# Reading a minibinder interface on a response regulator

The starting design is a 75-residue minibinder that rests two helices, its third and fifth, against a two-component system response regulator from unclassified Deltaproteobacteria. The target sequence may represent a single domain.

Target: MSKIIIYDADRIIRMLYEMELSELGYDVICSEDVSRCLEMITEAEPDVVVIDRKIGTIDGIDWFSIIRKHFPSLPLILAAAYHLDGSNRQEEIVDFYASKTADLADLKAKISEALNLRR

Starting design: LRELIERAERRPESRAEFGRKLAERGGPEYVAVFNSMRRAAERTGSPEVVDAYARLLAAPEPSSEGIVEVLEAIR

Structure prediction before any mutation:
């Protein structure tokens, strides 16, 4: 069973992700506390990590870069409601960008693509 | 049981309006929340889920508490 960790500050969105992705057969762990990501990733050994753009740079700390440094092979997905222009440094660090759409189709597709990288 | 869900959505234009209010509150992902709640209510047929969903739709504005109530009932 593929394991996914998702970081998002919105409780309702975390509940949505747990419900929708668990229905697809994933083992989903959601958290609002990205500051513990190294511990959580080490303990859970996820196959994919998804990070909401806002939480990924909270307090000026670039958690995308920190995770990439400590887990170089771990697929990372940046999730955002709106695509910024091509100057977004985080998009160069992560493996995938997922648009936060009303039907979750893009996020689900990017998770599937990320899991294929792990094969 | 589908009939109960349809009665909870007695005003079809209200469903579209409620979806728009959710999008204004929390963006496109909250539309996903709405659609997920509706599908789950239809799938489970649970009176508890249907009642919570009906209360949410009847409120003048969507509330975080109402949304959480529906999602917790689905769990």

Binder helix 3 lies across target Ile12, Ile13 and Leu16 and reaches the loop containing Lys100 and Ala102. Helix 5 covers target Ile12, Met15 and Met19, and salt bridges border this hydrophobic patch.

Every structure here, like every gain or loss in binding, is a computed estimate rather than a measurement. Mutations always refer to the binder, and each trial is compared with the parent sequence, the best design up to that point.

## Helix 3 and its neighbours

Problem 1. Does p.Glu29Asp/p.Arg39Tyr/p.Ile67Trp tend to improve or spoil predicted binding?

Solution. It spoils it badly. No reliable complex emerges, so only the parent's contacts can guide us. Binder Glu29 pairs with target Lys100, Arg39 pairs with target Glu20, and Ile67 rests on target Ile12. Shortening the first, neutralising the second or enlarging the third could each be responsible.

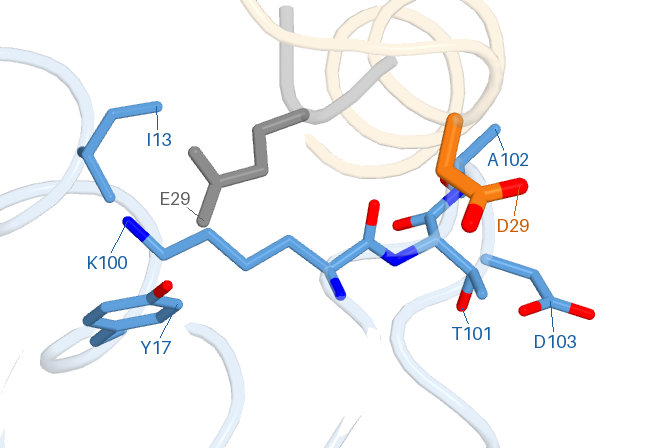
The p.Glu29Asp variant laid onto the earlier pose near target Ile13, Tyr17 and Lys100, with the old side chain gray, the new one orange and target residues blue. The close-ups each come from a single predicted structure, whose polar contacts are dashed; a bond that most other predictions lack is treated as absent in the text.

Problem 2. Does p.Glu29Ser/p.Val31Ile lose or gain modelled affinity?

Solution. It gains affinity, and becomes the parent sequence. Binder Ser29 still touches target Ile13 but gives up the Lys100 salt bridge and a hydrogen bond to Tyr17. It also removes a negative charge near target Asp8, which may compensate. Binder Ile31 meets target Ala102 as valine did, while Pro28 gains target Thr101 and Val68 gains target Arg11. Neither mutation can be credited alone.

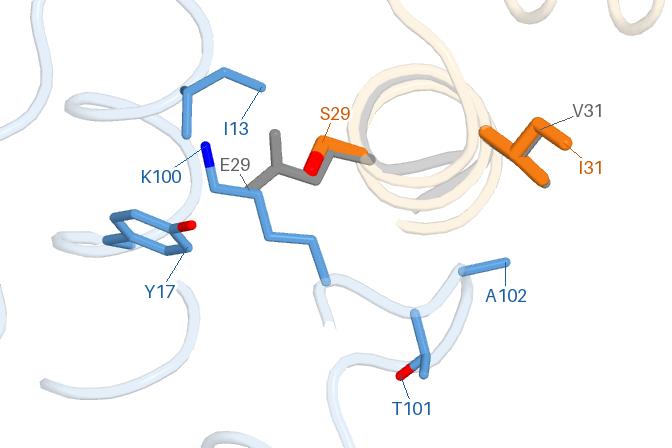
The p.Glu29Ser/p.Val31Ile mutations beside target Ile13, Tyr17, Lys100 and Ala102.

## Around the hydrophobic patch

Problem 3. True or false: p.Leu71Val/p.Ile74Phe strengthens predicted binding.

Solution. False; it becomes far weaker, with no dependable pose. In the parent, binder Leu71 lies on target Met15 and Ile74 on Met19. Valine has less reach and suits a helix less well, while phenylalanine needs more room; either might disturb the fit.

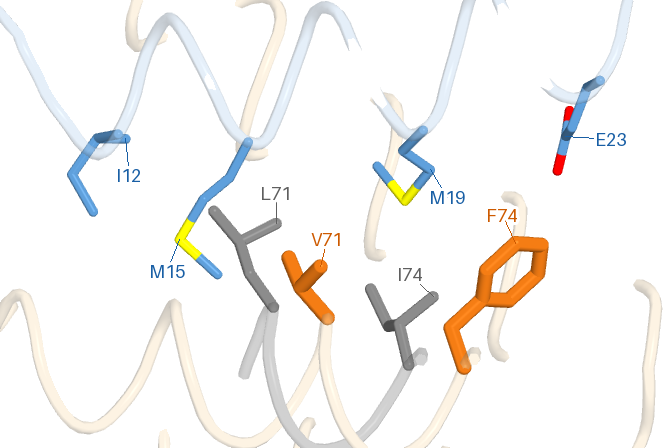
The p.Leu71Val/p.Ile74Phe mutations with target Met15 and Met19.

Problem 4. Suppose we introduce p.Tyr30Glu/p.Arg39Lys. What happens to computed binding?

Solution. It falls sharply, and the binder cannot be placed with confidence. The parent's Tyr30 hydrogen-bonds to target Asp10 and covers Ile12 and Ile13. Glutamate would remove the ring and set one acid beside another. That seems the likelier culprit, since Lys39 keeps a positive charge for target Glu20, but the two are not tested separately.

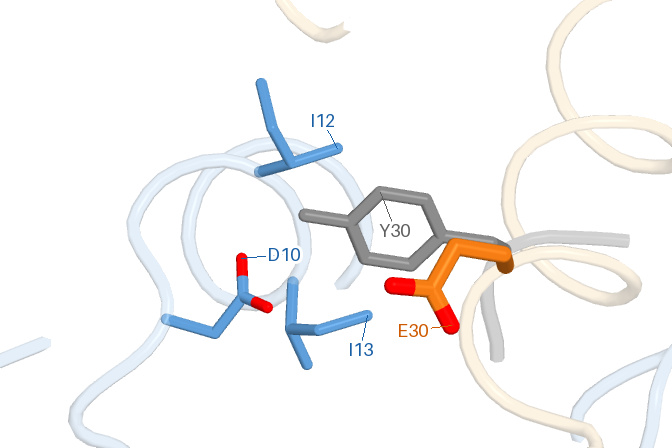
The p.Tyr30Glu mutation with target Asp10, Ile12 and Ile13.

Problem 5. Is p.Val33Met/p.Ile67Val an upgrade for predicted binding?

Solution. No, it is a steep downgrade, leaving the docking uncertain. Both original residues touch target Ile12, and binder Val33 also meets target Leu16. Lengthening one side chain while trimming the other may upset a closely matched surface, even though both remain hydrophobic.

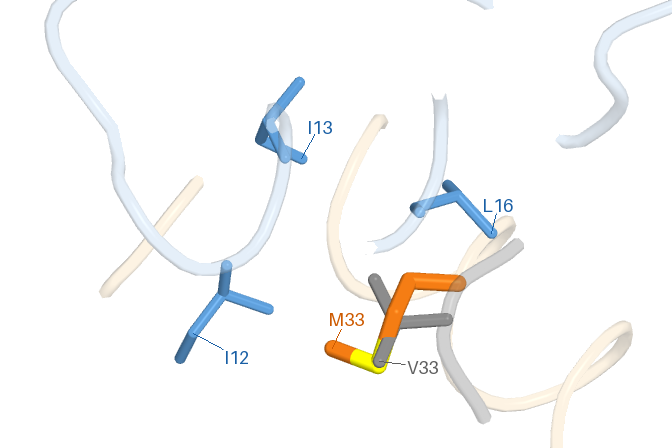
The p.Val33Met mutation with target Ile12, Ile13 and Leu16.

Problem 6. State whether p.Ile67Phe/p.Arg75Tyr is favourable or unfavourable for modelled binding.

Solution. Strongly unfavourable, with no trustworthy pose. A ring replaces the binder isoleucine on target Ile12, and Tyr75 cannot reproduce arginine's salt bridge to target Glu18. Larger and smaller residues at position 67 have now fared poorly, though always alongside other mutations.

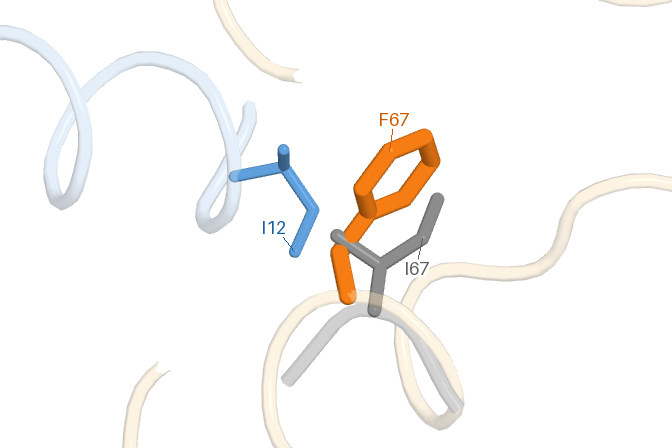
The p.Ile67Phe mutation beside target Ile12.

Problem 7. Would you expect p.Pro28Phe/p.Val68Tyr to help or harm binding?

Solution. It is predicted to do considerable harm, and no convincing complex forms. The parent's Pro28 sits against target Thr101 and Ala102, and its Val68 against target Arg11, Ile12 and Met15. One or both sites may lack room for an aromatic ring.

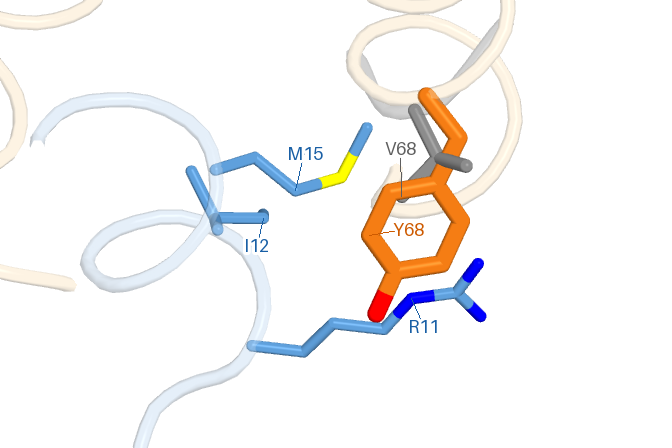
The p.Val68Tyr mutation with target Arg11, Ile12 and Met15.

## The loop around target Ala102

Problem 8. Relative to the parent sequence, does p.Arg10Val/p.Pro28Ile gain or lose predicted affinity?

Solution. It gains, and both mutations are carried forward. Binder Ile28 keeps target Thr101 and Ala102 and adds Lys100, while binder Asn35 gains a hydrogen bond to the Ala102 backbone. A branched hydrophobic side chain plausibly fits this loop better. Binder position 10 has no persistent target contact before or after, but could contribute indirectly.

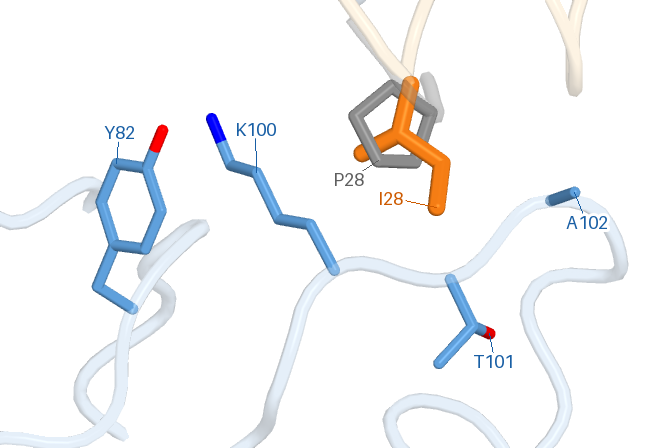
The p.Pro28Ile mutation with target Tyr82, Lys100, Thr101 and Ala102.

Problem 9. True or false: p.Ser29Val/p.Ala32Tyr tightens computed binding.

Solution. False; it weakens greatly, and the pose becomes unreliable. Binder Ser29 and Ala32 are small residues lying against target Ile13 and Ala102 respectively. Extra bulk, especially tyrosine, might hold helix 3 away from the target.

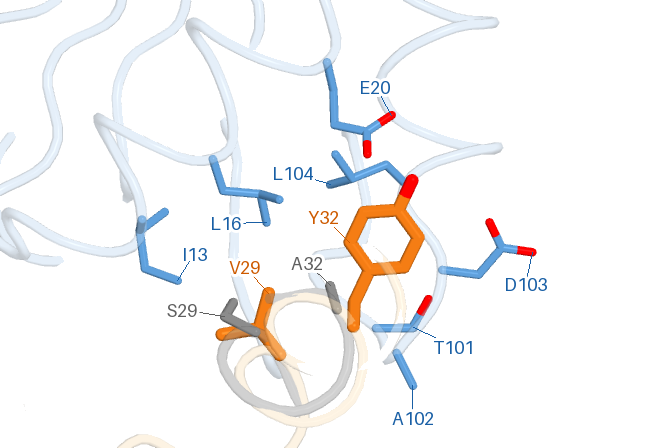
The p.Ser29Val/p.Ala32Tyr mutations near target Ile13, Ala102 and Leu104.

Problem 10. What happens to predicted binding with p.Ile28Ser/p.Asn35Tyr/p.Arg39Asn?

Solution. It drops a long way. Of isoleucine's three target partners, binder Ser28 retains only Thr101. Binder Tyr35 merely grazes target Ala102, losing the backbone hydrogen bond, and Asn39 gives up the salt bridge to target Glu20. Binder Arg75 also parts from target Glu18. These losses probably add up.

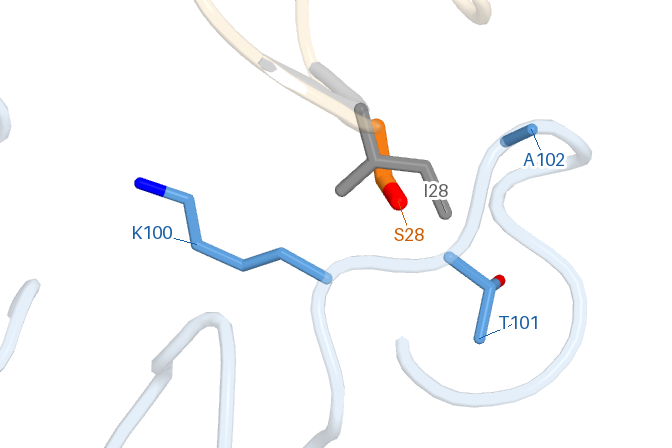
The p.Ile28Ser mutation with target Lys100, Thr101 and Ala102.

## The scaffold and the face of helix 3

Problem 11. Does p.Leu1Gln/p.Arg2Ser/p.Ser14Thr count as an upgrade in modelled binding?

Solution. Yes, and this variant becomes the parent sequence. None of these positions holds a lasting target contact, before or after, and the only interface change is that binder Val68 loses target Ile12. The contacts do not explain the gain.

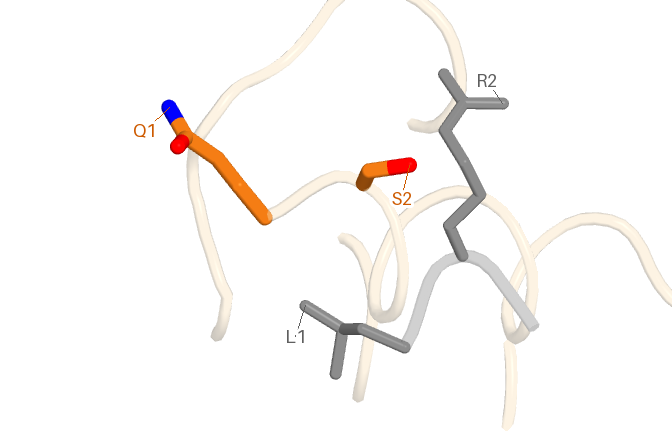
The p.Leu1Gln/p.Arg2Ser mutations, with the old binder laid onto the new pose and no target residue near enough to draw.

Problem 12. Decide whether p.Ser29Leu/p.Tyr30Gly/p.Ser36Val is favourable for predicted binding.

Solution. It is highly unfavourable, and no pose is credible. Glycine removes the binder ring that covers target Asp10, Ile12 and Ile13, and may loosen the helix. Val36 lacks the hydroxyl that bonds to target Glu20, while Leu29 adds bulk beside target Ile13. Any of these could matter.

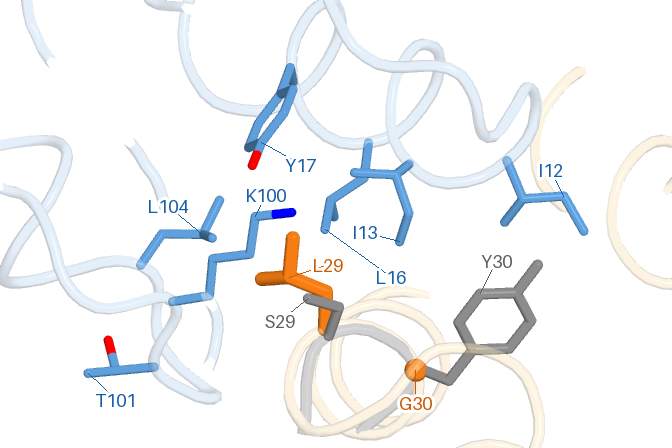
The p.Ser29Leu/p.Tyr30Gly mutations near target Ile12, Ile13 and Tyr17.

Problem 13. Is p.Ala32Asn/p.Val33Tyr/p.Arg43Val expected to improve or spoil binding?

Solution. It is expected to spoil it severely, leaving the binder's placement unresolved. Larger, more polar residues replace binder Ala32, against target Ala102, and Val33, against target Ile12 and Leu16, so crowding is plausible. Val43 also cannot form arginine's salt bridge with target Glu23.

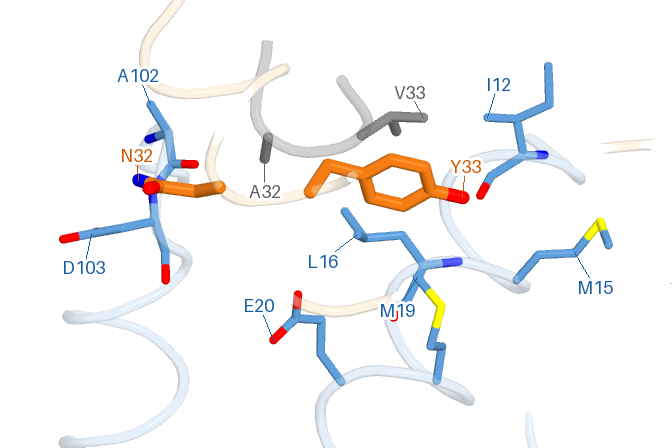
The p.Ala32Asn/p.Val33Tyr variant laid onto the earlier pose near target Ile12, Leu16 and Ala102.

## Helix 5 and the surrounding positions

Problem 14. Does computed affinity rise or fall with p.Asn35Gln/p.Ser64Gly/p.Val68Leu?

Solution. It falls. Binder Gln35 only brushes target Ala102 and Asp103, suggesting that asparagine's length suits the lost backbone hydrogen bond. Binder Leu68 keeps target Arg11 but trades Met15 for Ile12, and Gly64 skims Ile12 as serine did. A contact gained between binder Ala32 and target Leu104 apparently does not compensate.

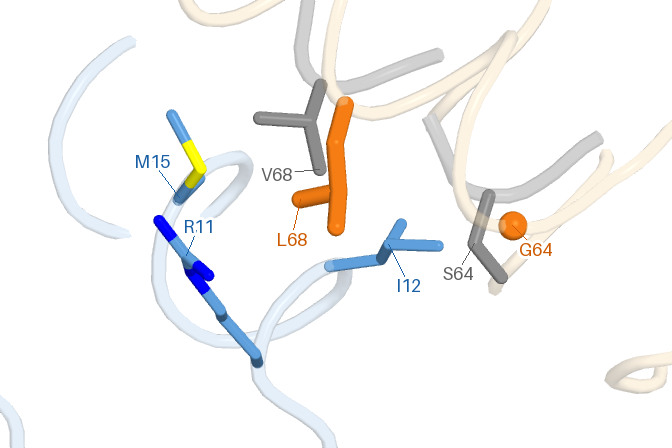
The p.Ser64Gly/p.Val68Leu mutations with target Arg11, Ile12 and Met15.

Problem 15. True or false: p.Ile31Leu/p.Leu71Tyr/p.Ile74Phe strengthens modelled binding.

Solution. False; it gets weaker, despite some added contacts. Binder Tyr71 reaches target Leu16 as well as Met15 and Met19, Phe74 stays on Met19, Ala32 gains target Leu104, and Ser36 nestles against target Glu20. However, binder Leu31 largely lets go of target Ala102, and Arg39 comes near the like charge of target Lys108. Those costs may outweigh the extra packing.

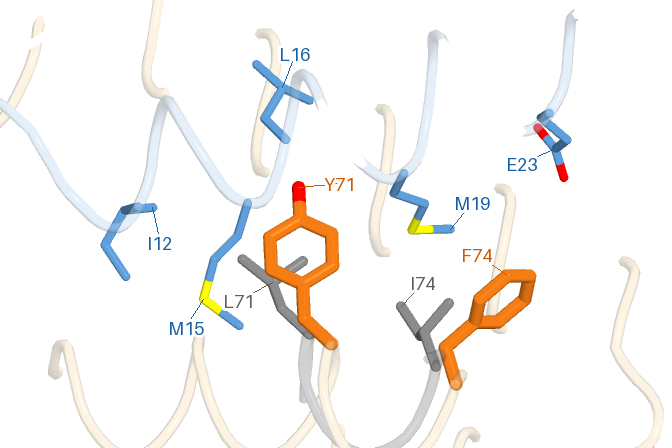
The p.Leu71Tyr/p.Ile74Phe mutations with target Met15, Leu16 and Met19.

Problem 16. If we make p.Ile5Thr/p.Glu9Gln/p.Gly19Arg, what happens to predicted binding?

Solution. It increases, and the mutations are kept. Neither the old nor the new residues steadily touch the target. Binder Ala32 gains target Leu104, while Arg43 loses its salt bridge to target Glu23. An indirect effect on the fold or overall charge is possible, but the contacts leave the cause open.

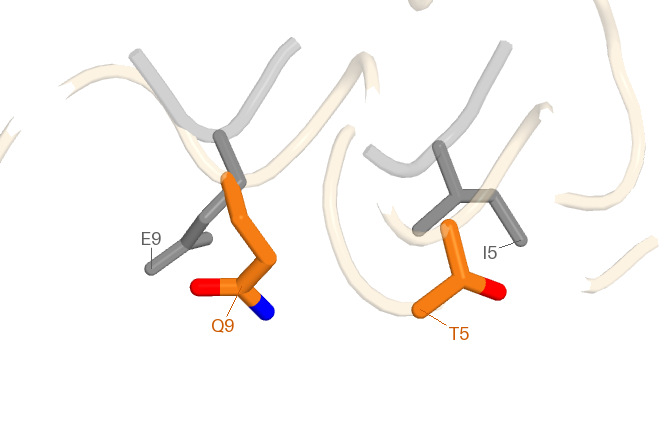
The p.Ile5Thr/p.Glu9Gln mutations, with no target residue close enough to appear.

## What this target wants

The best design combines the mutations from trials 2, 8, 11 and 16. It has a confidently modelled interface and is predicted to bind far better than the starting design.

Final design: QSELTERAQVRPETRAEFRRKLAERGGISYIAVFNSMRRAAERTGSPEVVDAYARLLAAPEPSSEGIVEVLEAIR

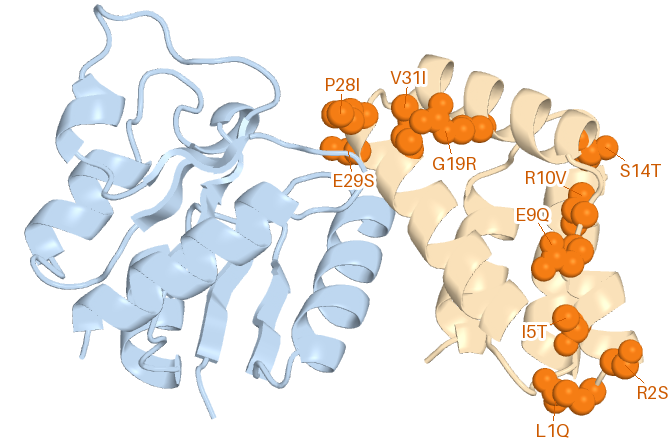
The whole final complex, with the target pale blue, the binder pale orange and side chains that differ from the start as orange spheres.

The predictions favour compact aliphatic side chains on the hydrophobic patch: binder Val33 and Ile67 on target Ile12, Val68 and Leu71 on Met15, and Ile74 on Met19. Binder Tyr30 supplies both a ring for target Ile12 and Ile13 and a hydroxyl for Asp10. Along the Ala102 loop, they favour isoleucine at binder positions 28 and 31, small residues at 29 and 32, and Asn35 for the backbone hydrogen bond.

At the rim, the favoured design matches binder Ser36 and Arg39 to target Glu20, Glu72 to target Arg11, and Arg75 to target Glu18. The original salt bridges to target Lys100 and Glu23 appear dispensable.

The predictions argue against adding aromatic bulk at the interface, removing binder Tyr30, or giving up the polar contacts to target Ala102 and Glu20. Because every trial combines mutations, these preferences for individual positions remain inferences.